Substitutions in an antibody against a Micrococcaceae DNA modification methylase

The antibody covered a surface made mostly of loops on a DNA modification methylase from Micrococcaceae. The site ran along a short helix and the leucine- and proline-rich tail that ends the target sequence, which may represent a single domain, and spread onto neighbouring loops and part of a strand. The effect of each substitution on binding was assessed computationally, and all structures and outcomes were predicted, not measured.

Target sequence: MLAACSGAPEEDTYAIANGVNAEVGGIEVRSLLVVSAAESEPGRVLGTLFNRSQEPVEVTIADPDDKVSVAVKGDSSHEFDTNPAILESVEDIPGSRVTLTISAGPDSQELQVPVLDGTLEAYRPYLPLR

Starting antibody Fv: VH: QVQLQESGPGLVKPSETLSLTCTVSGFSVSLYDWHWVRQAPGKGLEWLGVIYRGGSTAYNTPFTSRLTISVDTSKNQFSLKLSSVTAADTAVYYCARTDDYDFDHWGQGTLVTVSS VL: EIVLTQSPDFQSVTPKEKVTITCRASQSVSNYVHWYQQKPDQSPKLLIKHASQSVSGIPSRFSGSGSGTDFTLTINSLEAEDAATYYCQQTVGLPLTFGQGTKLEIK

Backbone model:
């Protein structure tokens, strides 16, 4: 188990969250996760997109109520930790998963993405305001 | 109209605890995120921390061991406690509200002097 | 920590002139930058939100632009009452940070 839990992590246990990895069209998604303070609060997207193709690709990350879009240049990457993307309202509670639709051109895929509340110090800087 | 008002002692002795309260009028304290910001004389603004609706807190790194922010919904107030103060903690202290990521309302500010 | 660097630190300005203040972030903050005016012995007042959005009750001579790392506050025709210190702020990441401030004085 390598994820933040609803309880306090045990001493000396893994206190990390594994993001979701996926491929959507020509885009490699690495370590996708969301940080949010509580149910129905904004969620900051984290992770990395790699565009293995030579053409720019517009990637959309969406939940039923909101979406964020980013253009990823050909043969390039986009790191969300330094390029913020915030979903306005994440309905799922921290400690659970949110279903996000990742679209890259004509291709799309639904992913079950972990939601963290910033309990871990490494993720606290990403906790969005409301 | 929403109003925020800081209150508390204006003079605190070194090593003691600075304690301030922000009274919120015109709006429920439980519906927004609330911040403390300070400004040393002649200096810029320094964010101290936030209490989110729901009760979670986050503090600026230098203050994580000394700062506590709390809310009292029955009085419609939120509070700051800063322990082990020194002269470097002398500042005007502001409470503020976030609305859609910006600080749309600020209290008038209260000067706290740390002196023997 | 995201550092915001304002330029200039200080400027003495003639009324009716156009004033430009810049704010540079050490990493992308998207459009989560806000501008505040603070007059002596007063609390800060929100002028511009989300880089370029107007705020009710703020004179139209104030405008903002930018996204990512480079942001600008513009005062199109300076009035005497605009003598104040101006701060940019980012609210995308914790800790929240302000620029060091830009003081405008009237010649």
């Amino acid at each position: 188990m390598l994820a933040a839990c609803s309880g306090a992590p045990e001493e000396d246990t893994y206190a990390i969250a594994n993001g979701v990895n996926a491929e959507v069209g020509g885009i490699e998604v690495r370590s996708l996760l969301v940080v949010s303070a509580a149910e129905s609060e904004p969620g900051r997207v984290l992770g990395t997109l790699f565009n293995r193709s030579q053409e720019p690709v517009e990637v959309t990350i969406a939940d039923p109520d909101d979406k964020v879009s980013v253009a990823v240049k050909g043969d390039s990457s986009h790191e969300f930790d330094t390029n913020p993307a915030i979903l306005e309202s994440v309905e799922d509670i921290p400690g659970s998963r949110v279903t996000l639709t990742i679209s890259a051109g004509p291709d799309s895929q639904e992913l079950q993405v972990p939601v963290l509340d910033g309990t871990l110090e490494a993720y606290r800087p990403y906790l969005p305001l409301r | 109209q929403v109003q925020l008002q800081e209150s508390g002692p204006g003079l605190v002795k070194p090593s003691e605890t600075l304690s301030l309260t922000c009274t919120v009028s015109g709006f429920s304290v439980s519906l927004y995120d609330w911040h403390w910001v300070r400004q040393a004389p002649g200096k810029g603004l320094e964010w101290l921390g936030v209490i989110y609706r729901g009760g979670s807190t986050a503090y600026n790194t230098p203050f994580t061991s000394r700062l506590t922010i709390s809310v009292d919904t029955s009085k419609n107030q939120f509070s700051l406690k800063l322990s082990s103060v020194t002269a470097a903690d002398t500042a005007v202290y502001y409470c503020a509200r976030t609305d859609d990521y910006d600080f749309d309302h600020w209290g008038q500010g209260t000067l706290v002097t740390v002196s023997s | 920590e995201i550092v915001l660097t304002q330029s200039p630190d200080f400027q003495s300005v003639t009324p009716k002139e156009k004033v430009t203040i810049t704010c540079r972030a050490s990493q992308s903050v998207s459009n989560y930058v806000h501008w505040y005016q603070q007059k002596p012995d007063q609390s800060p007042k929100l002028l511009i939100k989300h880089a370029s959005q107007s705020v009710s009750g703020i004179p139209s001579r104030f405008s903002g632009s930018g996204s990512g790392t480079d942001f600008t506050l513009t005062i199109n025709s300076l009035e005497a009452e605009d003598a104040a210190t101006y701060y940019c702020q980012q609210t995308v990441g914790l800790p929240l940070t302000f620029g060091q401030g830009t003081k405008l004085e009237i010649k």

Residues are numbered sequentially along each chain rather than by an antibody convention, and antibody residues are marked heavy or light. In the starting model, target L129 was surrounded by heavy H35, Y52, T98 and Y101 and by light T91 and L96. Heavy D33, Y52 and Y101 and light L94 formed hydrogen bonds with the target backbone along the helix and tail, while light Y32 and V92 lay against an adjacent loop. Each variant was made from, and compared with, the best design so far, called the template.

1. Heavy Y52R + heavy D99L + light Q27D ranked far below the starting template. Heavy Y52 had rested against target A37, L127 and L129 and bonded to the backbone of L127, whereas the other two positions only grazed the target. The variant could not be placed reliably, so its contacts were unknown. Exchanging an aromatic ring for a charge on a nonpolar patch was a plausible cause, although the three substitutions were not separated.

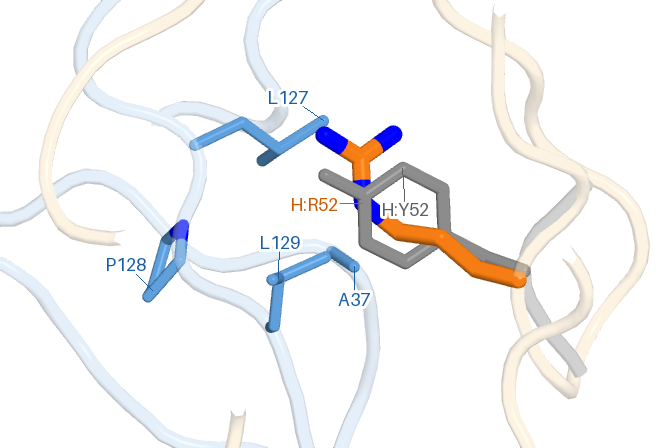
Heavy Y52R is overlaid on the template pose near target A37, L127, P128 and L129, with the old side chain gray, the new one orange and target residues blue. The close-ups each come from a single predicted structure, whose polar contacts are dashed; only those that persist from model to model count as bonds in the text.

2. Light V92E was expected to reduce affinity sharply. The valine had packed against target P84 while its backbone formed a hydrogen bond with target R44, and with glutamate no dependable pose emerged. An acid near an arginine might seem attractive, but the cost of putting a carboxylate against a proline ring probably outweighed any such attraction.

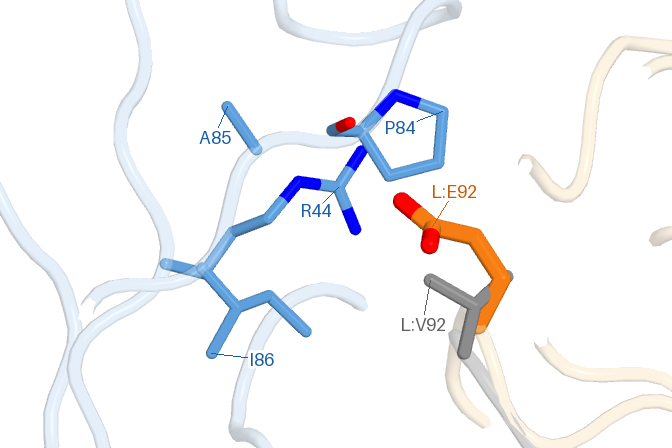
Light V92E is overlaid on the template pose beside target R44, P84, A85 and I86.

3. Heavy R53N left the ranking about the same, and the template was retained. Arginine had formed a salt bridge with target E41 but also lay against the like-charged target R130. Asparagine kept the packing on R130 and gave up both charge interactions, so the lost attraction and the relieved repulsion may have cancelled.

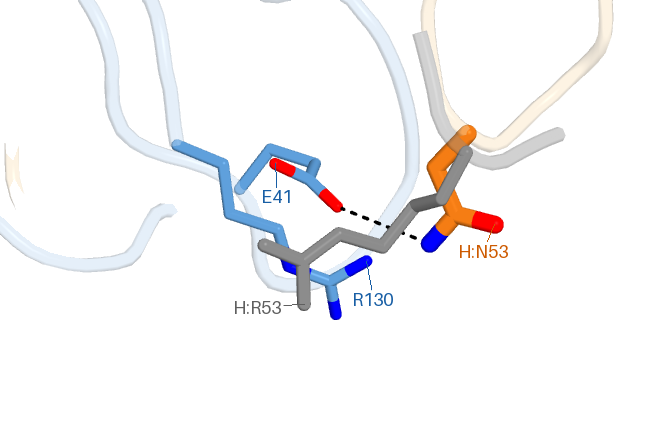
Heavy R53N is shown with target E41 and R130.

4. Heavy D100G was strongly disfavored by the calculation. The aspartate had made only marginal contact with target R130, too little to explain why the variant lacked a reliable pose. Glycine allows a backbone unusual freedom and may have loosened the third heavy-chain binding loop, which held heavy T98 and Y101 against target L129.

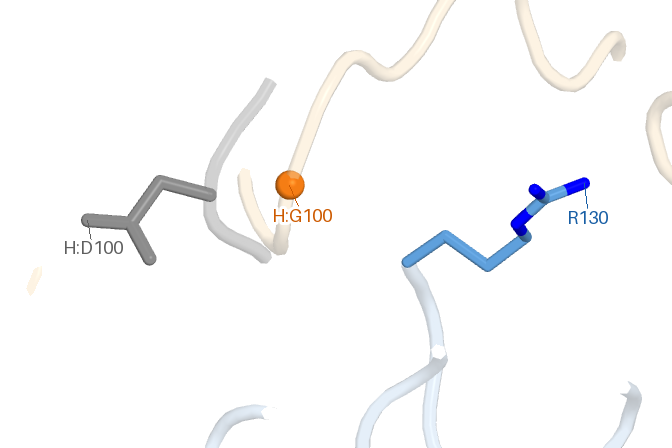
Heavy D100G is shown beside target R130.

5. Light T91N ranked much lower than the template. Threonine had formed part of the enclosure around target L129, and the asparagine variant could not be positioned with confidence. Asparagine lacks the methyl group of threonine and carries a more polar amide, which presumably made it a poor neighbour for a leucine.

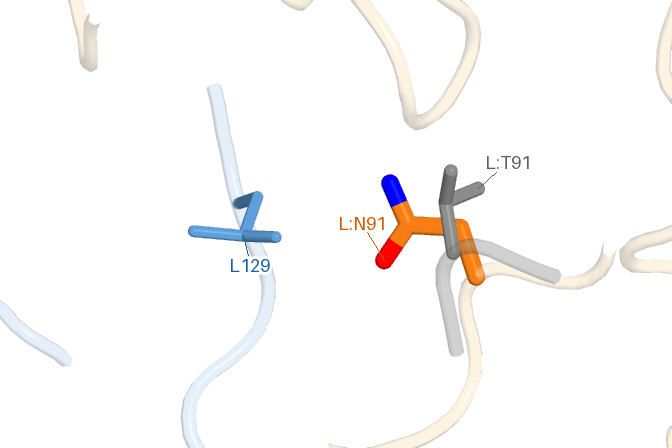
Light T91N is shown beside target L129.

6. Heavy D33A was predicted to leave affinity roughly unchanged and was not carried forward. The aspartate's hydrogen bond to the backbone of target R130 disappeared, and alanine merely brushed target L129 and R130. That bond apparently contributed little overall, perhaps because a carboxylate must shed water to form it.

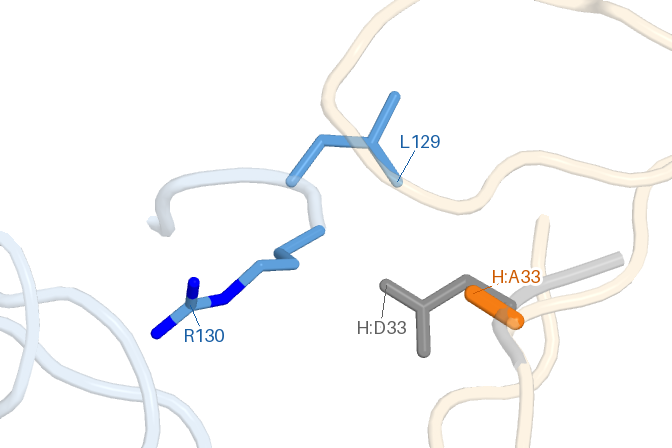
Heavy D33A is shown with target L129 and R130.

7. Heavy Y101F + light S28D + light S30A was expected to reduce affinity greatly. Heavy Y101 had contacted target I86 and L129 and bonded to the backbone of L129, while the two light-chain serines skimmed the loop around target P84. No trustworthy model of the new complex was obtained. Phenylalanine keeps the ring but lacks the hydroxyl, making the loss of that bond a reasonable suspect, though either serine substitution could have contributed.

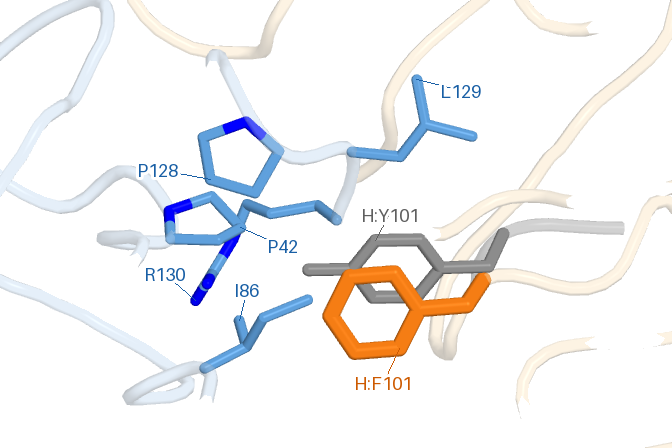
Heavy Y101F is shown among target P42, I86, P128, L129 and R130.

8. Heavy A58V was favored by the calculation, and this variant became the template. Both alanine and valine packed against R124 in the target helix. Although arginine ends in a charge, its stem is hydrocarbon, and the larger valine may have covered that stem more fully.

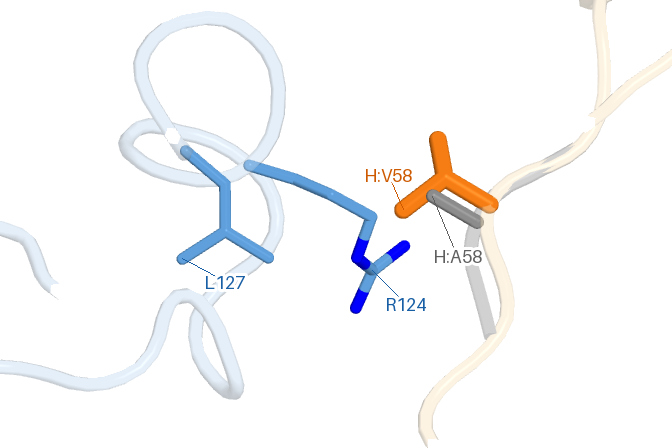
Heavy A58V is shown with target R124 and L127.

9. Light L94V ranked far lower than the new template. Valine still touched target P125, but the backbone-to-backbone hydrogen bond with that residue was lost and the pose shifted. Heavy Y52 lost its contact with target A37 and its bond to target L127, and heavy Y101 lost a backbone bond to target R130. New packing of heavy Y101 on target P128 and of light Y32 on target P84 did not compensate. Valine is shorter than leucine and branches closer to the backbone, which may have altered how the whole antibody was seated.

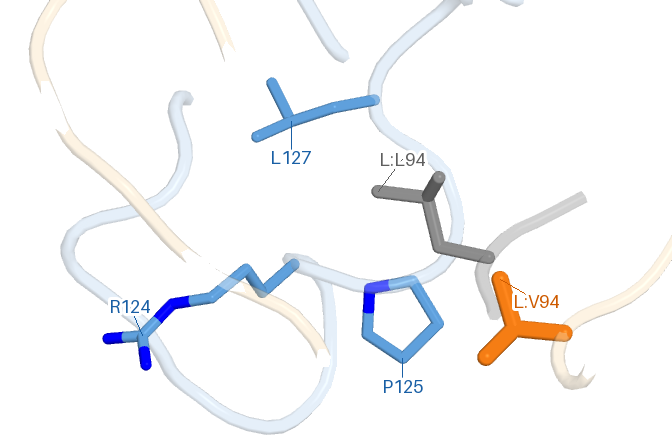
Light L94V is shown with target R124, P125 and L127.

10. Light Y32I brought a large predicted reduction in affinity. The tyrosine had lain against target I86, whereas isoleucine made no lasting contact with the target. The hydrogen bonds from heavy Y52 and Y101 to the backbone of target L127 and L129 also vanished. The long aromatic side chain thus seemed to brace an arrangement on which the heavy chain depended, a role that a shorter nonpolar group did not fill.

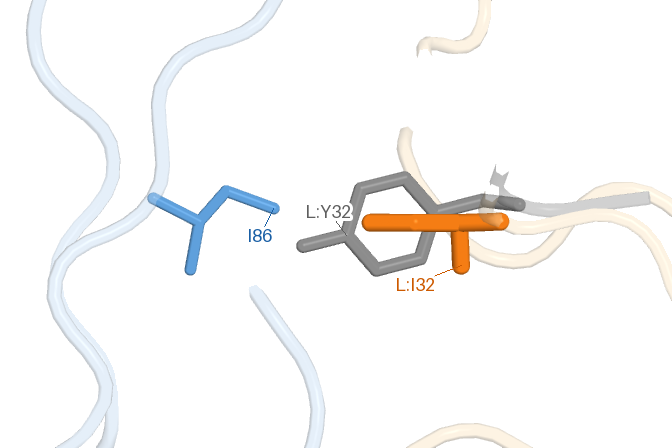
Light Y32I is shown with target I86.

11. Light G93Q was expected to enhance affinity and joined heavy A58V in the template. Glycine had scarcely reached target P125, but glutamine packed against both P125 and Y126 of the target helix. The gain probably came from supplying a side chain where there had been none, with methylene groups and a flat amide suited to lying against rings.

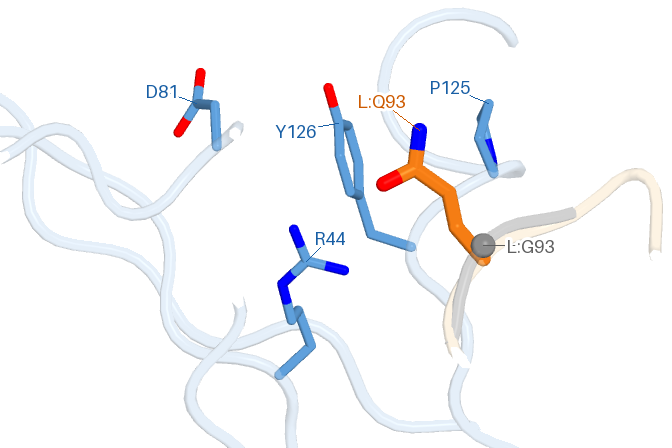
Light G93Q is shown with target R44, D81, P125 and Y126.

12. Light V33L was neither favored nor disfavored, so the template stood. Neither valine nor leucine made persistent contact with the target, consistent with a conservative exchange outside the interface.

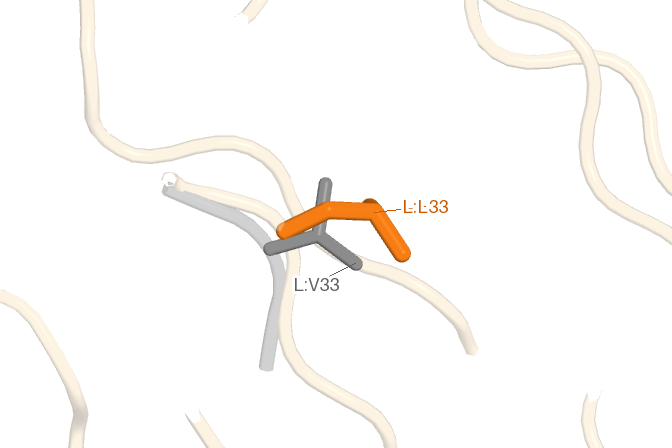
Light V33L is shown with no target residue near enough to be drawn.

13. Heavy Y52P + heavy R53Y + light T91D fell far below the template in rank. Heavy Y52 had provided nonpolar packing and a bond to the target backbone, heavy R53 had paired with target E41, and light T91 in this template just touched target L129. The calculation found no convincing pose for the variant. Proline removed the aromatic ring and may have distorted its loop, while aspartate put a charge near the target leucine. Both readings agreed with variants 1 and 5, but the loss could not be assigned to any one substitution.

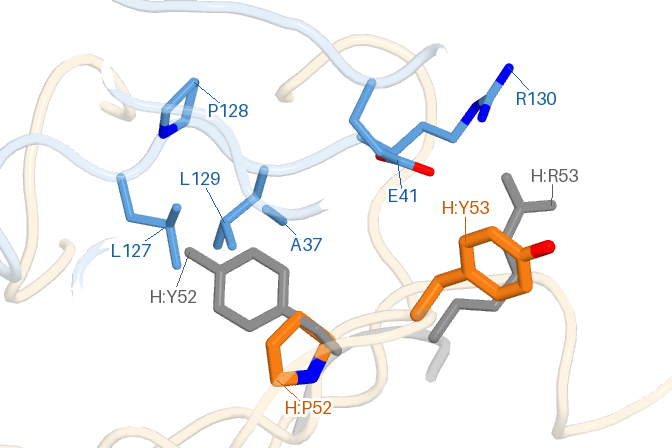
Heavy Y52P + heavy R53Y is shown with target A37, E41 and L127 through R130.

14. Heavy D33E + heavy D102T + light V33L ranked higher, and all three substitutions entered the template. Heavy E33 kept the hydrogen bond to the backbone of target R130 and added packing on target L129 and R130, despite approaching the like-charged target E41. The backbone bond from light V92 to target R44, seen in the starting model, also reappeared. The other two positions had no stable target contact before or after. The longer reach of glutamate offered the most visible explanation, and light V33L alone had been neutral, but an indirect effect of heavy D102T or of the combination remained possible.

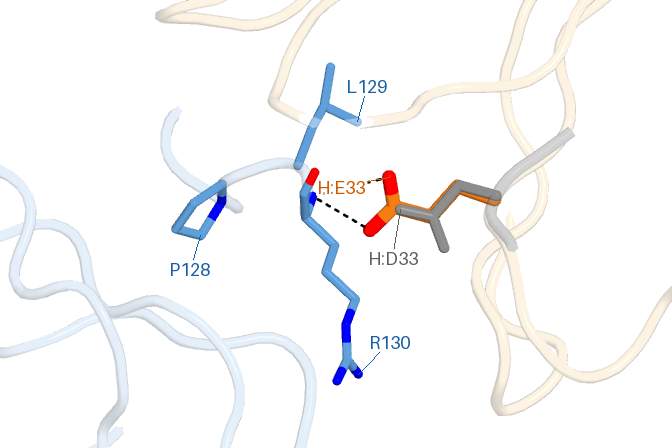
Heavy D33E is shown with target P128, L129 and R130.

15. Light L94Y was expected to preserve affinity at about the same level and was not adopted. Tyrosine kept both the backbone bond and the packing with target P125 and reached further, to target L127 and L129. Heavy Y52 gained a bond to the backbone of target P128. In exchange, heavy E33 lost its bond to target R130, and heavy Y52 and light T91 no longer packed on target L129. The larger ring appeared to redistribute contacts without a net benefit.

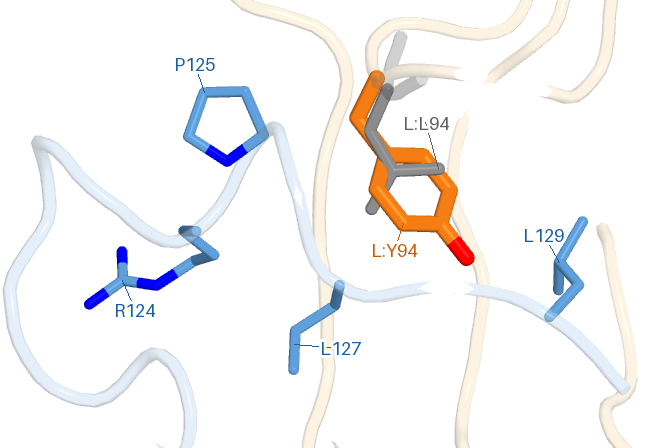
Light L94Y is shown with target R124, P125, L127 and L129.

The best design overall was variant 14, which carried heavy D33E + A58V + D102T and light V33L + G93Q. It ranked far above the starting antibody, and its interface was predicted with confidence.

Final antibody Fv: VH: QVQLQESGPGLVKPSETLSLTCTVSGFSVSLYEWHWVRQAPGKGLEWLGVIYRGGSTVYNTPFTSRLTISVDTSKNQFSLKLSSVTAADTAVYYCARTDDYTFDHWGQGTLVTVSS VL: EIVLTQSPDFQSVTPKEKVTITCRASQSVSNYLHWYQQKPDQSPKLLIKHASQSVSGIPSRFSGSGSGTDFTLTINSLEAEDAATYYCQQTVQLPLTFGQGTKLEIK

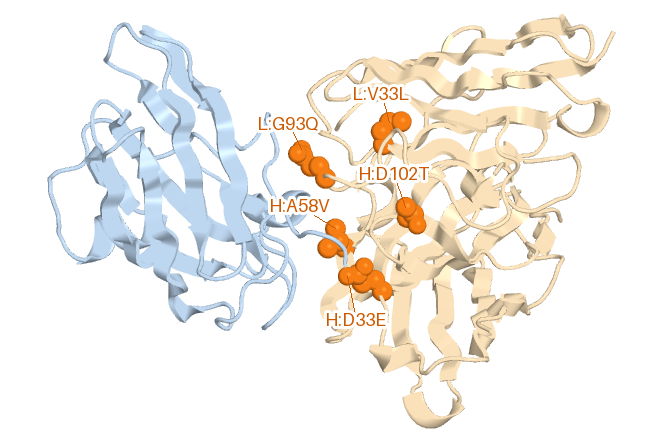
The whole final complex is shown with the target pale blue, the antibody pale orange and the side chains that differ from the start as orange spheres.

Taken together, the predictions favored a binder that enclosed target L129 and formed hydrogen bonds with the backbone on either side of it. Heavy H35, Y52, T98 and Y101 and light T91 and L96 made up the enclosure. Tyrosine seemed to suit heavy 52 and 101 because it both packed and bonded, although these positions were changed only in combinations. Beside the enclosure, the calculation preferred an aromatic ring at light 32 for target I86, a small nonpolar side chain at light 92 for target P84, and leucine or tyrosine at light 94, either of which preserved the backbone bond to target P125.

Predicted gains came with fuller side chains facing the target helix, namely valine at heavy 58 and glutamine at light 93, although the valine's contact was not among those seen in the final model. Glutamate at heavy 33 was favored as part of a combination, while the salt bridge from heavy 53 could be given up for asparagine without apparent cost. The predictions argued against an amide at light 91, an acid at light 92, glycine at heavy 100, and shorter side chains branched near the backbone at light 32 and 94.